Mutating an antibody Fv against a DUF1127 protein

The target is a DUF1127 domain-containing protein from Pseudomonadota, and the sequence may cover just one domain of it. Every structure and every change in binding described here is a model's prediction rather than an observation.

Target: MTTMIAHPFSETGLFGRMGAVVSDFVAAVREARQMADSYKRLSRQSDADLARIGLTREDIPQAVLRGL

Starting Fv: VH: QVQLQESGPGLVKPSQTLSLSCTVSGGSILERLTSWSWIRQYPGKGLEWIGYILSDGNTNYNPSLKSRITISQHTSENQFSLKLNSVTVADTAVYYCARYGYDLISGETDMIWGQGTMVTVSS VL: QSVLTQPPSASGSPGQSVTISCTGTSSDGEEFEGFSWYQHHPGKAPKLIISESGNRASGVPDRFSGSKSGNTASLTVSGLQAEDEAEYYCSSVTDSYPWVFGGGTKLTVL

A model of the two together, with the target as the first chain:
Amino acid sequence: MTTMIAHPFSETGLFGRMGAVVSDFVAAVREARQMADSYKRLSRQSDADLARIGLTREDIPQAVLRGL
Amino acid sequence: QVQLQESGPGLVKPSQTLSLSCTVSGGSILERLTSWSWIRQYPGKGLEWIGYILSDGNTNYNPSLKSRITISQHTSENQFSLKLNSVTVADTAVYYCARYGYDLISGETDMIWGQGTMVTVSS
Amino acid sequence: QSVLTQPPSASGSPGQSVTISCTGTSSDGEEFEGFSWYQHHPGKAPKLIISESGNRASGVPDRFSGSKSGNTASLTVSGLQAEDEAEYYCSSVTDSYPWVFGGGTKLTVL
């Protein structure tokens, strides 16, 4: 069994990279939930209310994706 | 922060055209998820929506006034305007311009009004 | 033609609750969607209180609430305070009328 204690990892080492991957995943999940919530809110509005902000109901998916 | 200011003559003779302008500062008339309205308040009556213009230039008008209304955007001046044809004493009112906006993230709406300008129709 | 009818006045004492109604009638039988409420103090611009979704606008105290049943909306102001004395307007939409305002209600705090 070889010891690994003599070679300390840098802040960008294996554990740092795994922590960054987990953080990126959590951020992606959060962003997807925000988009789903935005989609739900717009979808519940009437056609007249959507028109007042320059949208048709068919525009809703793209508005949410592009942050319109 | 967005601010709106109405401008135009305070006195108009019957049968003439009322012309008002709204100057927008602190934001753009081309902002997405917004509409730009004209609203009036006749003395002793409530508010009456006249119409709006969208950033793409499309308009929507109060059906009761539609035949007399033109709302236009003037993008180089960051302004939008109202023309109301064939005015009578009944068109005497305080005229407001307003921004209706929707925040996609919060789902909140916001309504920002100008200070209003009094327009009197009299001989 | 689509019209929103409000009582011309309402009153209450400090600490009480007051409810202001807004009833939509349409000669074409159109439904009224999404009611909103505005507060208007004389000399100032109107302020959005309750949005079309029924939620309070940002910065509005939770003693203001809105409800809807059919073509009638209600604004309730609980814990009435002197600063609540103002004119209150409802607004709504129909297919033919993309924005309609009520005639307004003058709320007096006694």

Numbering runs sequentially along each chain. Residues labelled heavy or light belong to the antibody, and all others to the target.

The starting design sits on a largely helical surface. Target Arg52 lies against heavy Tyr52, heavy Tyr100 and light Trp99, forms a salt bridge with light Glu52, and hydrogen bonds through its backbone to heavy Ser35. Heavy Leu33, Tyr102 and Leu104 cover a hydrophobic patch that includes target Leu42, Ile53, Leu55, Val64 and Leu68. The backbone of CDR-H3 hydrogen bonds to target Ser38 and Arg41. Each variant is compared with the reference, meaning the best design so far.

1. Heavy p.Tyr100His, in CDR-H3, sharply decreases predicted affinity. The tyrosine rests against target Arg52 and Ile53, whereas the histidine variant cannot be placed with confidence. A smaller, more polar ring probably covers these two side chains less well.

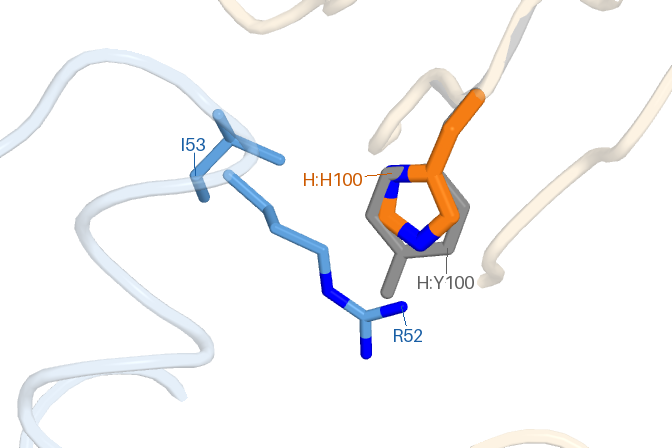
Heavy p.Tyr100His beside target Arg52 and Ile53, with the old side chain in gray, the new one in orange and target residues in blue. Throughout, dashed lines are the polar contacts of just the one model drawn; the text follows the consensus of the predictions, so the two can differ.

2. Heavy p.Tyr52Ile, in CDR-H2, scores far below the reference. The tyrosine hydrogen bonds to the backbone of target Ala51 and lies against Arg52. Isoleucine has neither a hydroxyl nor a flat ring, and the pose becomes uncertain. This variant alone cannot tell us which loss matters.

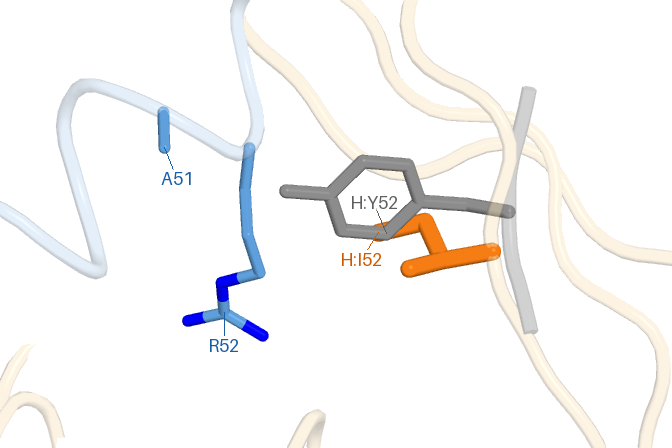
Heavy p.Tyr52Ile laid onto the reference pose, with target Ala51 and Arg52.

3. With heavy p.Arg32Ser, in CDR-H1, predicted affinity is essentially unchanged. The arginine leans on target Leu68, while serine makes no lasting contact. That bit of packing seems dispensable, and the starting design remains the reference.

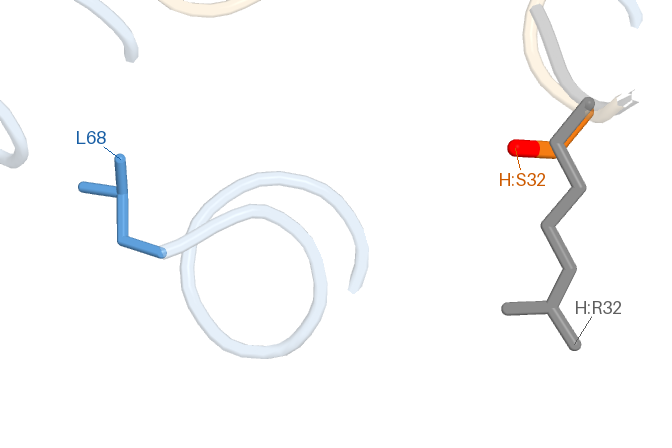
Heavy p.Arg32Ser near target Leu68.

4. Heavy p.Tyr52Phe scores level with the reference and is not kept. The hydrogen bond to target Ala51 goes, the ring stays against Arg52, and heavy Arg32 picks up a contact with Arg66. Set beside the isoleucine result, this suggests that the ring matters more than the hydroxyl.

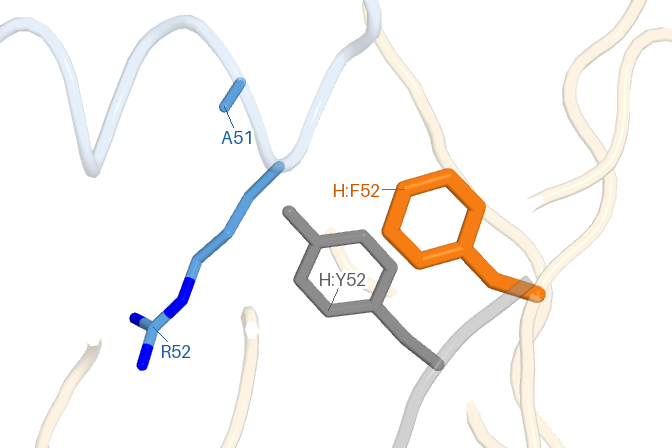
Heavy p.Tyr52Phe with target Ala51 and Arg52.

5. Light p.Val93Phe, in CDR-L3, outperforms the starting design in silico and becomes the reference. Valine reaches only target Ala48, but phenylalanine extends to Asp49 and Arg52 as well. Elsewhere, heavy Tyr100 gains a hydrogen bond to Arg52, light Glu33 gains one to Ser46, and heavy Arg32 settles against Arg66. The larger ring likely fills spare room beside Arg52 and helps seat the neighbouring loops.

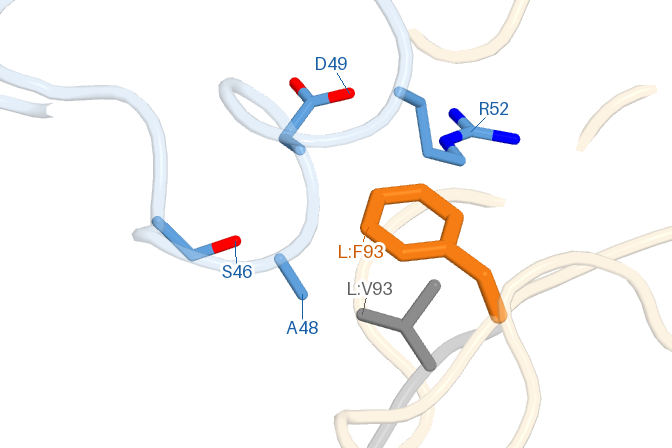
Light p.Val93Phe with target Ser46, Ala48, Asp49 and Arg52.

6. Heavy p.Arg32Thr, made on the new reference, brings a large decrease in predicted affinity. The arginine now lies against target Arg66, like charge beside like charge, and threonine holds no stable contact. Removing a repulsion might be expected to help, and serine was tolerated earlier, so the contacts do not explain this drop.

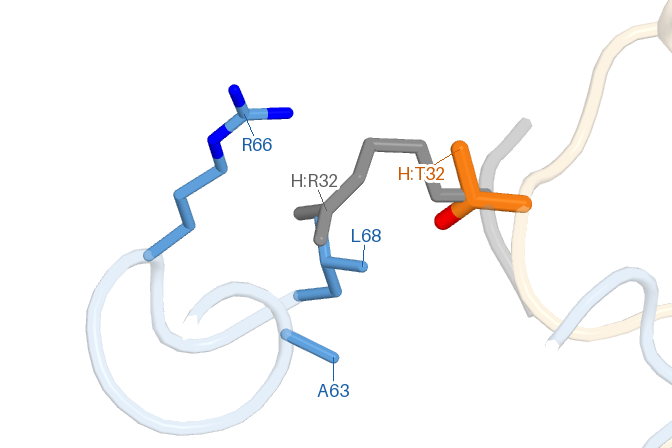
Heavy p.Arg32Thr with target Ala63, Arg66 and Leu68.

7. Heavy p.Tyr100Met underperforms heavily in silico. In the reference, the tyrosine both hydrogen bonds to target Arg52 and packs against Arg52 and Ile53. With methionine there is no reliable pose. Since neither a flexible hydrophobic chain nor a small polar ring substitutes, the site appears to need tyrosine's broad ring, perhaps with its hydroxyl.

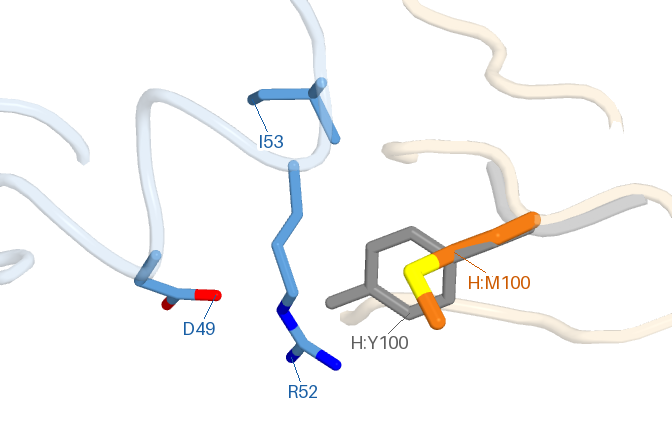
Heavy p.Tyr100Met laid onto the reference pose, with target Asp49, Arg52 and Ile53.

8. Predicted affinity decreases with light p.Thr94Ser, in CDR-L3. The threonine only grazes target Ala48, and serine loses even that. Heavy Tyr100 also loses its hydrogen bond to Arg52, and light Pro98 gives up its packing and backbone hydrogen bond with the same residue. Threonine's methyl group may therefore help hold the loop in shape.

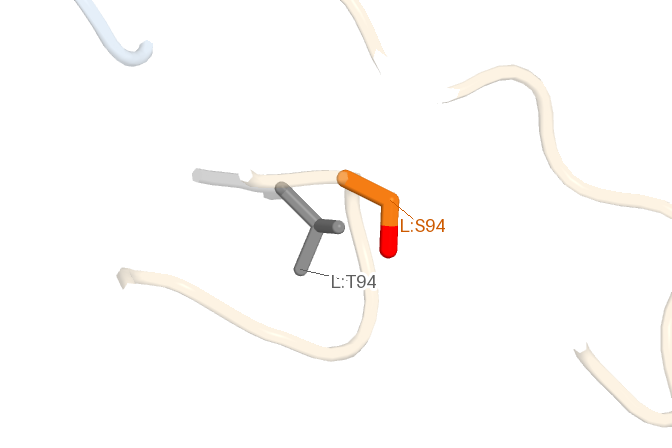
Light p.Thr94Ser, with no target residue near enough to be drawn.

9. Heavy p.Leu33Val, in CDR-H1, scores well below the reference. Leucine meets target Leu55 in the hydrophobic patch, while the valine variant has no dependable placement. Valine is just as nonpolar in character but is shorter and branches nearer the backbone, so reach and shape probably count here.

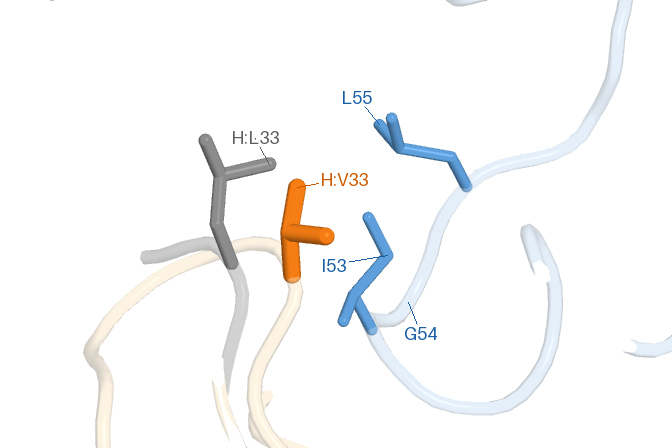
Heavy p.Leu33Val laid onto the reference pose, with target Ile53, Gly54 and Leu55.

10. For heavy p.Arg32Gly, predicted affinity decreases steeply. The contact with target Arg66 is given up, and the complex is no longer modelled with confidence. Glycine may loosen CDR-H1, although that would not account for the threonine result.

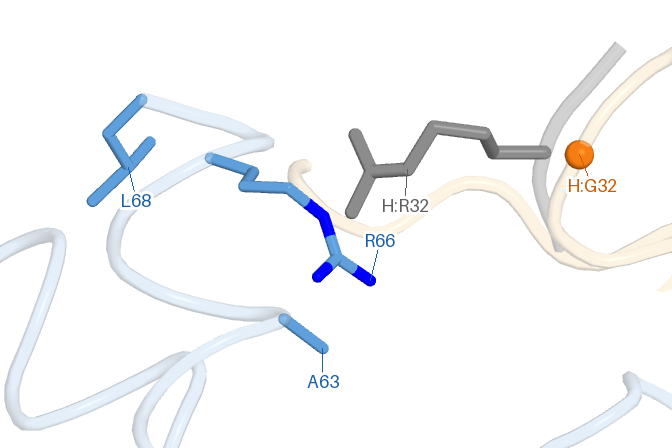
Heavy p.Arg32Gly with target Ala63, Arg66 and Leu68.

11. Heavy p.Thr34Phe, also in CDR-H1, underperforms the reference in silico by a wide margin. Threonine brushes target Arg52 and Ile53, and the much larger phenylalanine brushes only Ile53. Heavy Arg32 gains a hydrogen bond to the backbone of Arg66, but heavy Leu104 comes away from Ser38. The ring seems to disturb the fit without finding a useful surface of its own.

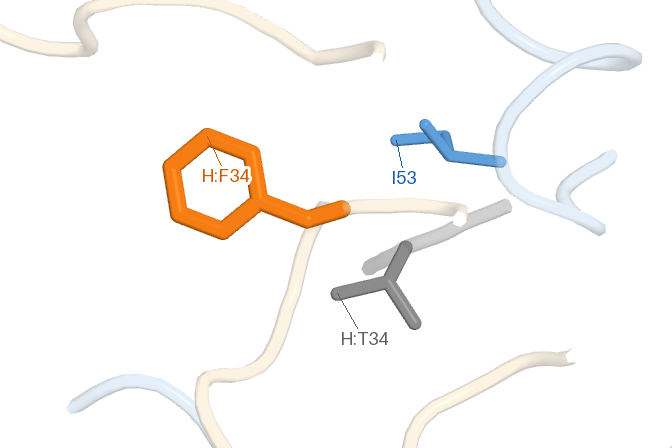
Heavy p.Thr34Phe next to target Ile53.

12. Heavy p.Ser35Lys, the next position along, scores far below the reference. Serine hydrogen bonds to the backbone of target Arg52, and lysine leaves the pose in doubt. A long side chain probably cannot fit where serine sits, and it also brings positive charge close to an arginine.

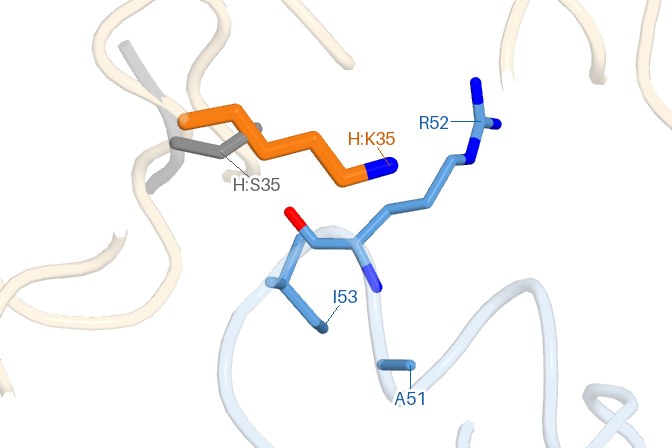
Heavy p.Ser35Lys laid onto the reference pose, with target Ala51, Arg52 and Ile53.

13. Predicted affinity increases with light p.Gly34Lys, in CDR-L1, which joins light Phe93 in the new reference. Glycine has no persistent contact, whereas lysine forms a salt bridge with target Asp49 and a hydrogen bond with Gln45. Light Pro98 loses its backbone hydrogen bond to Arg52, but the new polar contacts apparently outweigh that. Here the lysine has an acidic partner within reach.

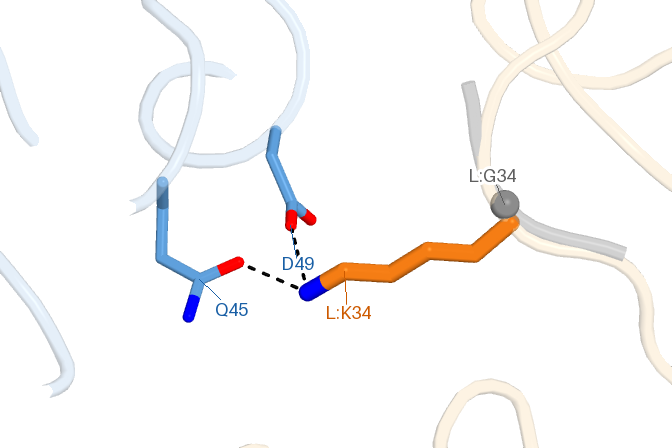
Light p.Gly34Lys with target Gln45 and Asp49.

14. Heavy p.Tyr102Ile, in CDR-H3, scores below this reference. Tyrosine spans target Leu42 and Ile53, but isoleucine keeps only Ile53. Heavy Leu104 also loses touch with Ser38 and Val64, which suggests that the tyrosine helps position its neighbour as well as covering the patch.

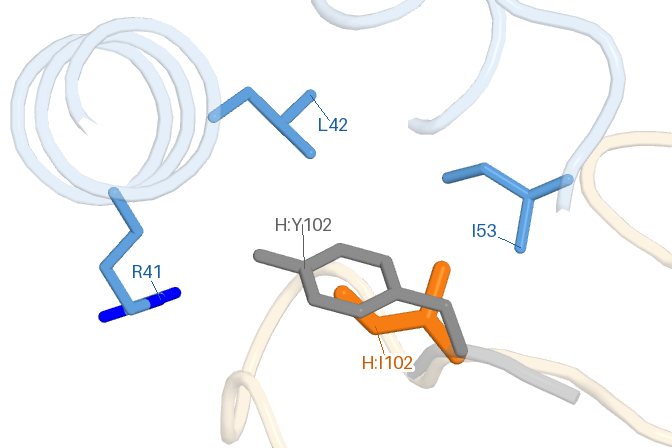
Heavy p.Tyr102Ile with target Arg41, Leu42 and Ile53.

15. Heavy p.Tyr102Phe underperforms in silico. The ring still contacts target Leu42 and Ile53, yet heavy Leu104 again loses Val64. Both substitutions remove the hydroxyl, so it may help set the loop's position, although no hydrogen bond from it to the target is modelled.

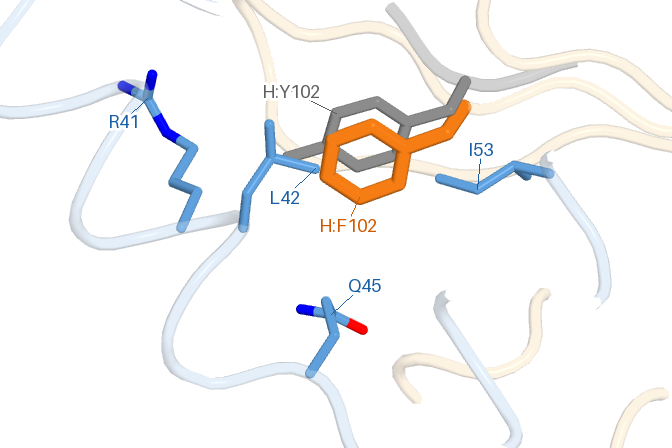
Heavy p.Tyr102Phe with target Arg41, Leu42, Gln45 and Ile53.

16. Heavy p.Arg32Gln leaves predicted affinity about where it was, and the reference stands. Glutamine drops both the packing and the like-charge approach to target Arg66, with no regular contact in their place. Serine and glutamine are thus tolerated while threonine and glycine are not, though the backgrounds differ. Loop conformation may be responsible, but the contacts do not settle it.

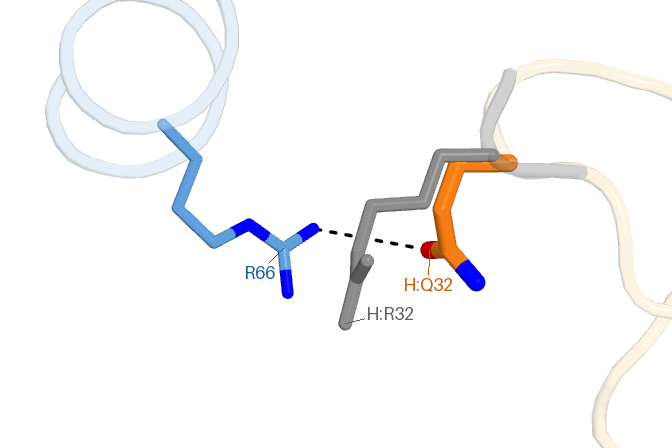
Heavy p.Arg32Gln near target Arg66.

The best design carries light p.Gly34Lys and light p.Val93Phe, with the heavy chain unchanged. It scores far above the starting design, and its predicted interface is moderately confident.

Final Fv: VH: QVQLQESGPGLVKPSQTLSLSCTVSGGSILERLTSWSWIRQYPGKGLEWIGYILSDGNTNYNPSLKSRITISQHTSENQFSLKLNSVTVADTAVYYCARYGYDLISGETDMIWGQGTMVTVSS VL: QSVLTQPPSASGSPGQSVTISCTGTSSDGEEFEKFSWYQHHPGKAPKLIISESGNRASGVPDRFSGSKSGNTASLTVSGLQAEDEAEYYCSSFTDSYPWVFGGGTKLTVL

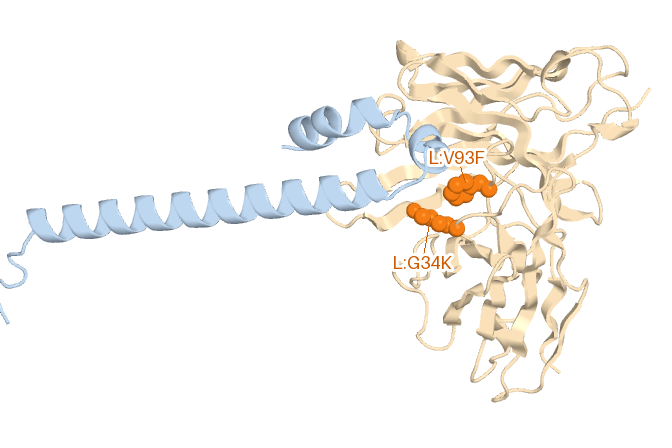
The final complex, with the target in pale blue, the antibody in pale orange and the mutated side chains as orange spheres.

The predictions favor a binder that surrounds target Arg52 with aromatic rings: tyrosine at heavy 100, tyrosine or phenylalanine at heavy 52, and phenylalanine at light 93. They also favor a small hydrogen bonding residue at heavy 35 for the Arg52 backbone, and a lysine at light 34 to meet Asp49 and Gln45. Light Glu52 and Trp99 complete the Arg52 site, though neither is varied here.

On the hydrophobic patch, the favored residues are leucine at heavy 33 and tyrosine at heavy 102. Heavy Leu104, also untested, packs beside them, while its backbone and that of heavy Ile105 hold target Arg41.

The changes to avoid, by these predictions, are shrinking the side chains that cover Arg52 or the patch, removing the hydroxyl of heavy Tyr102, and adding bulk at heavy 34 or 35. Positions with little direct contact need care too: light 94 does better with threonine than serine, and heavy 32 does poorly with threonine or glycine.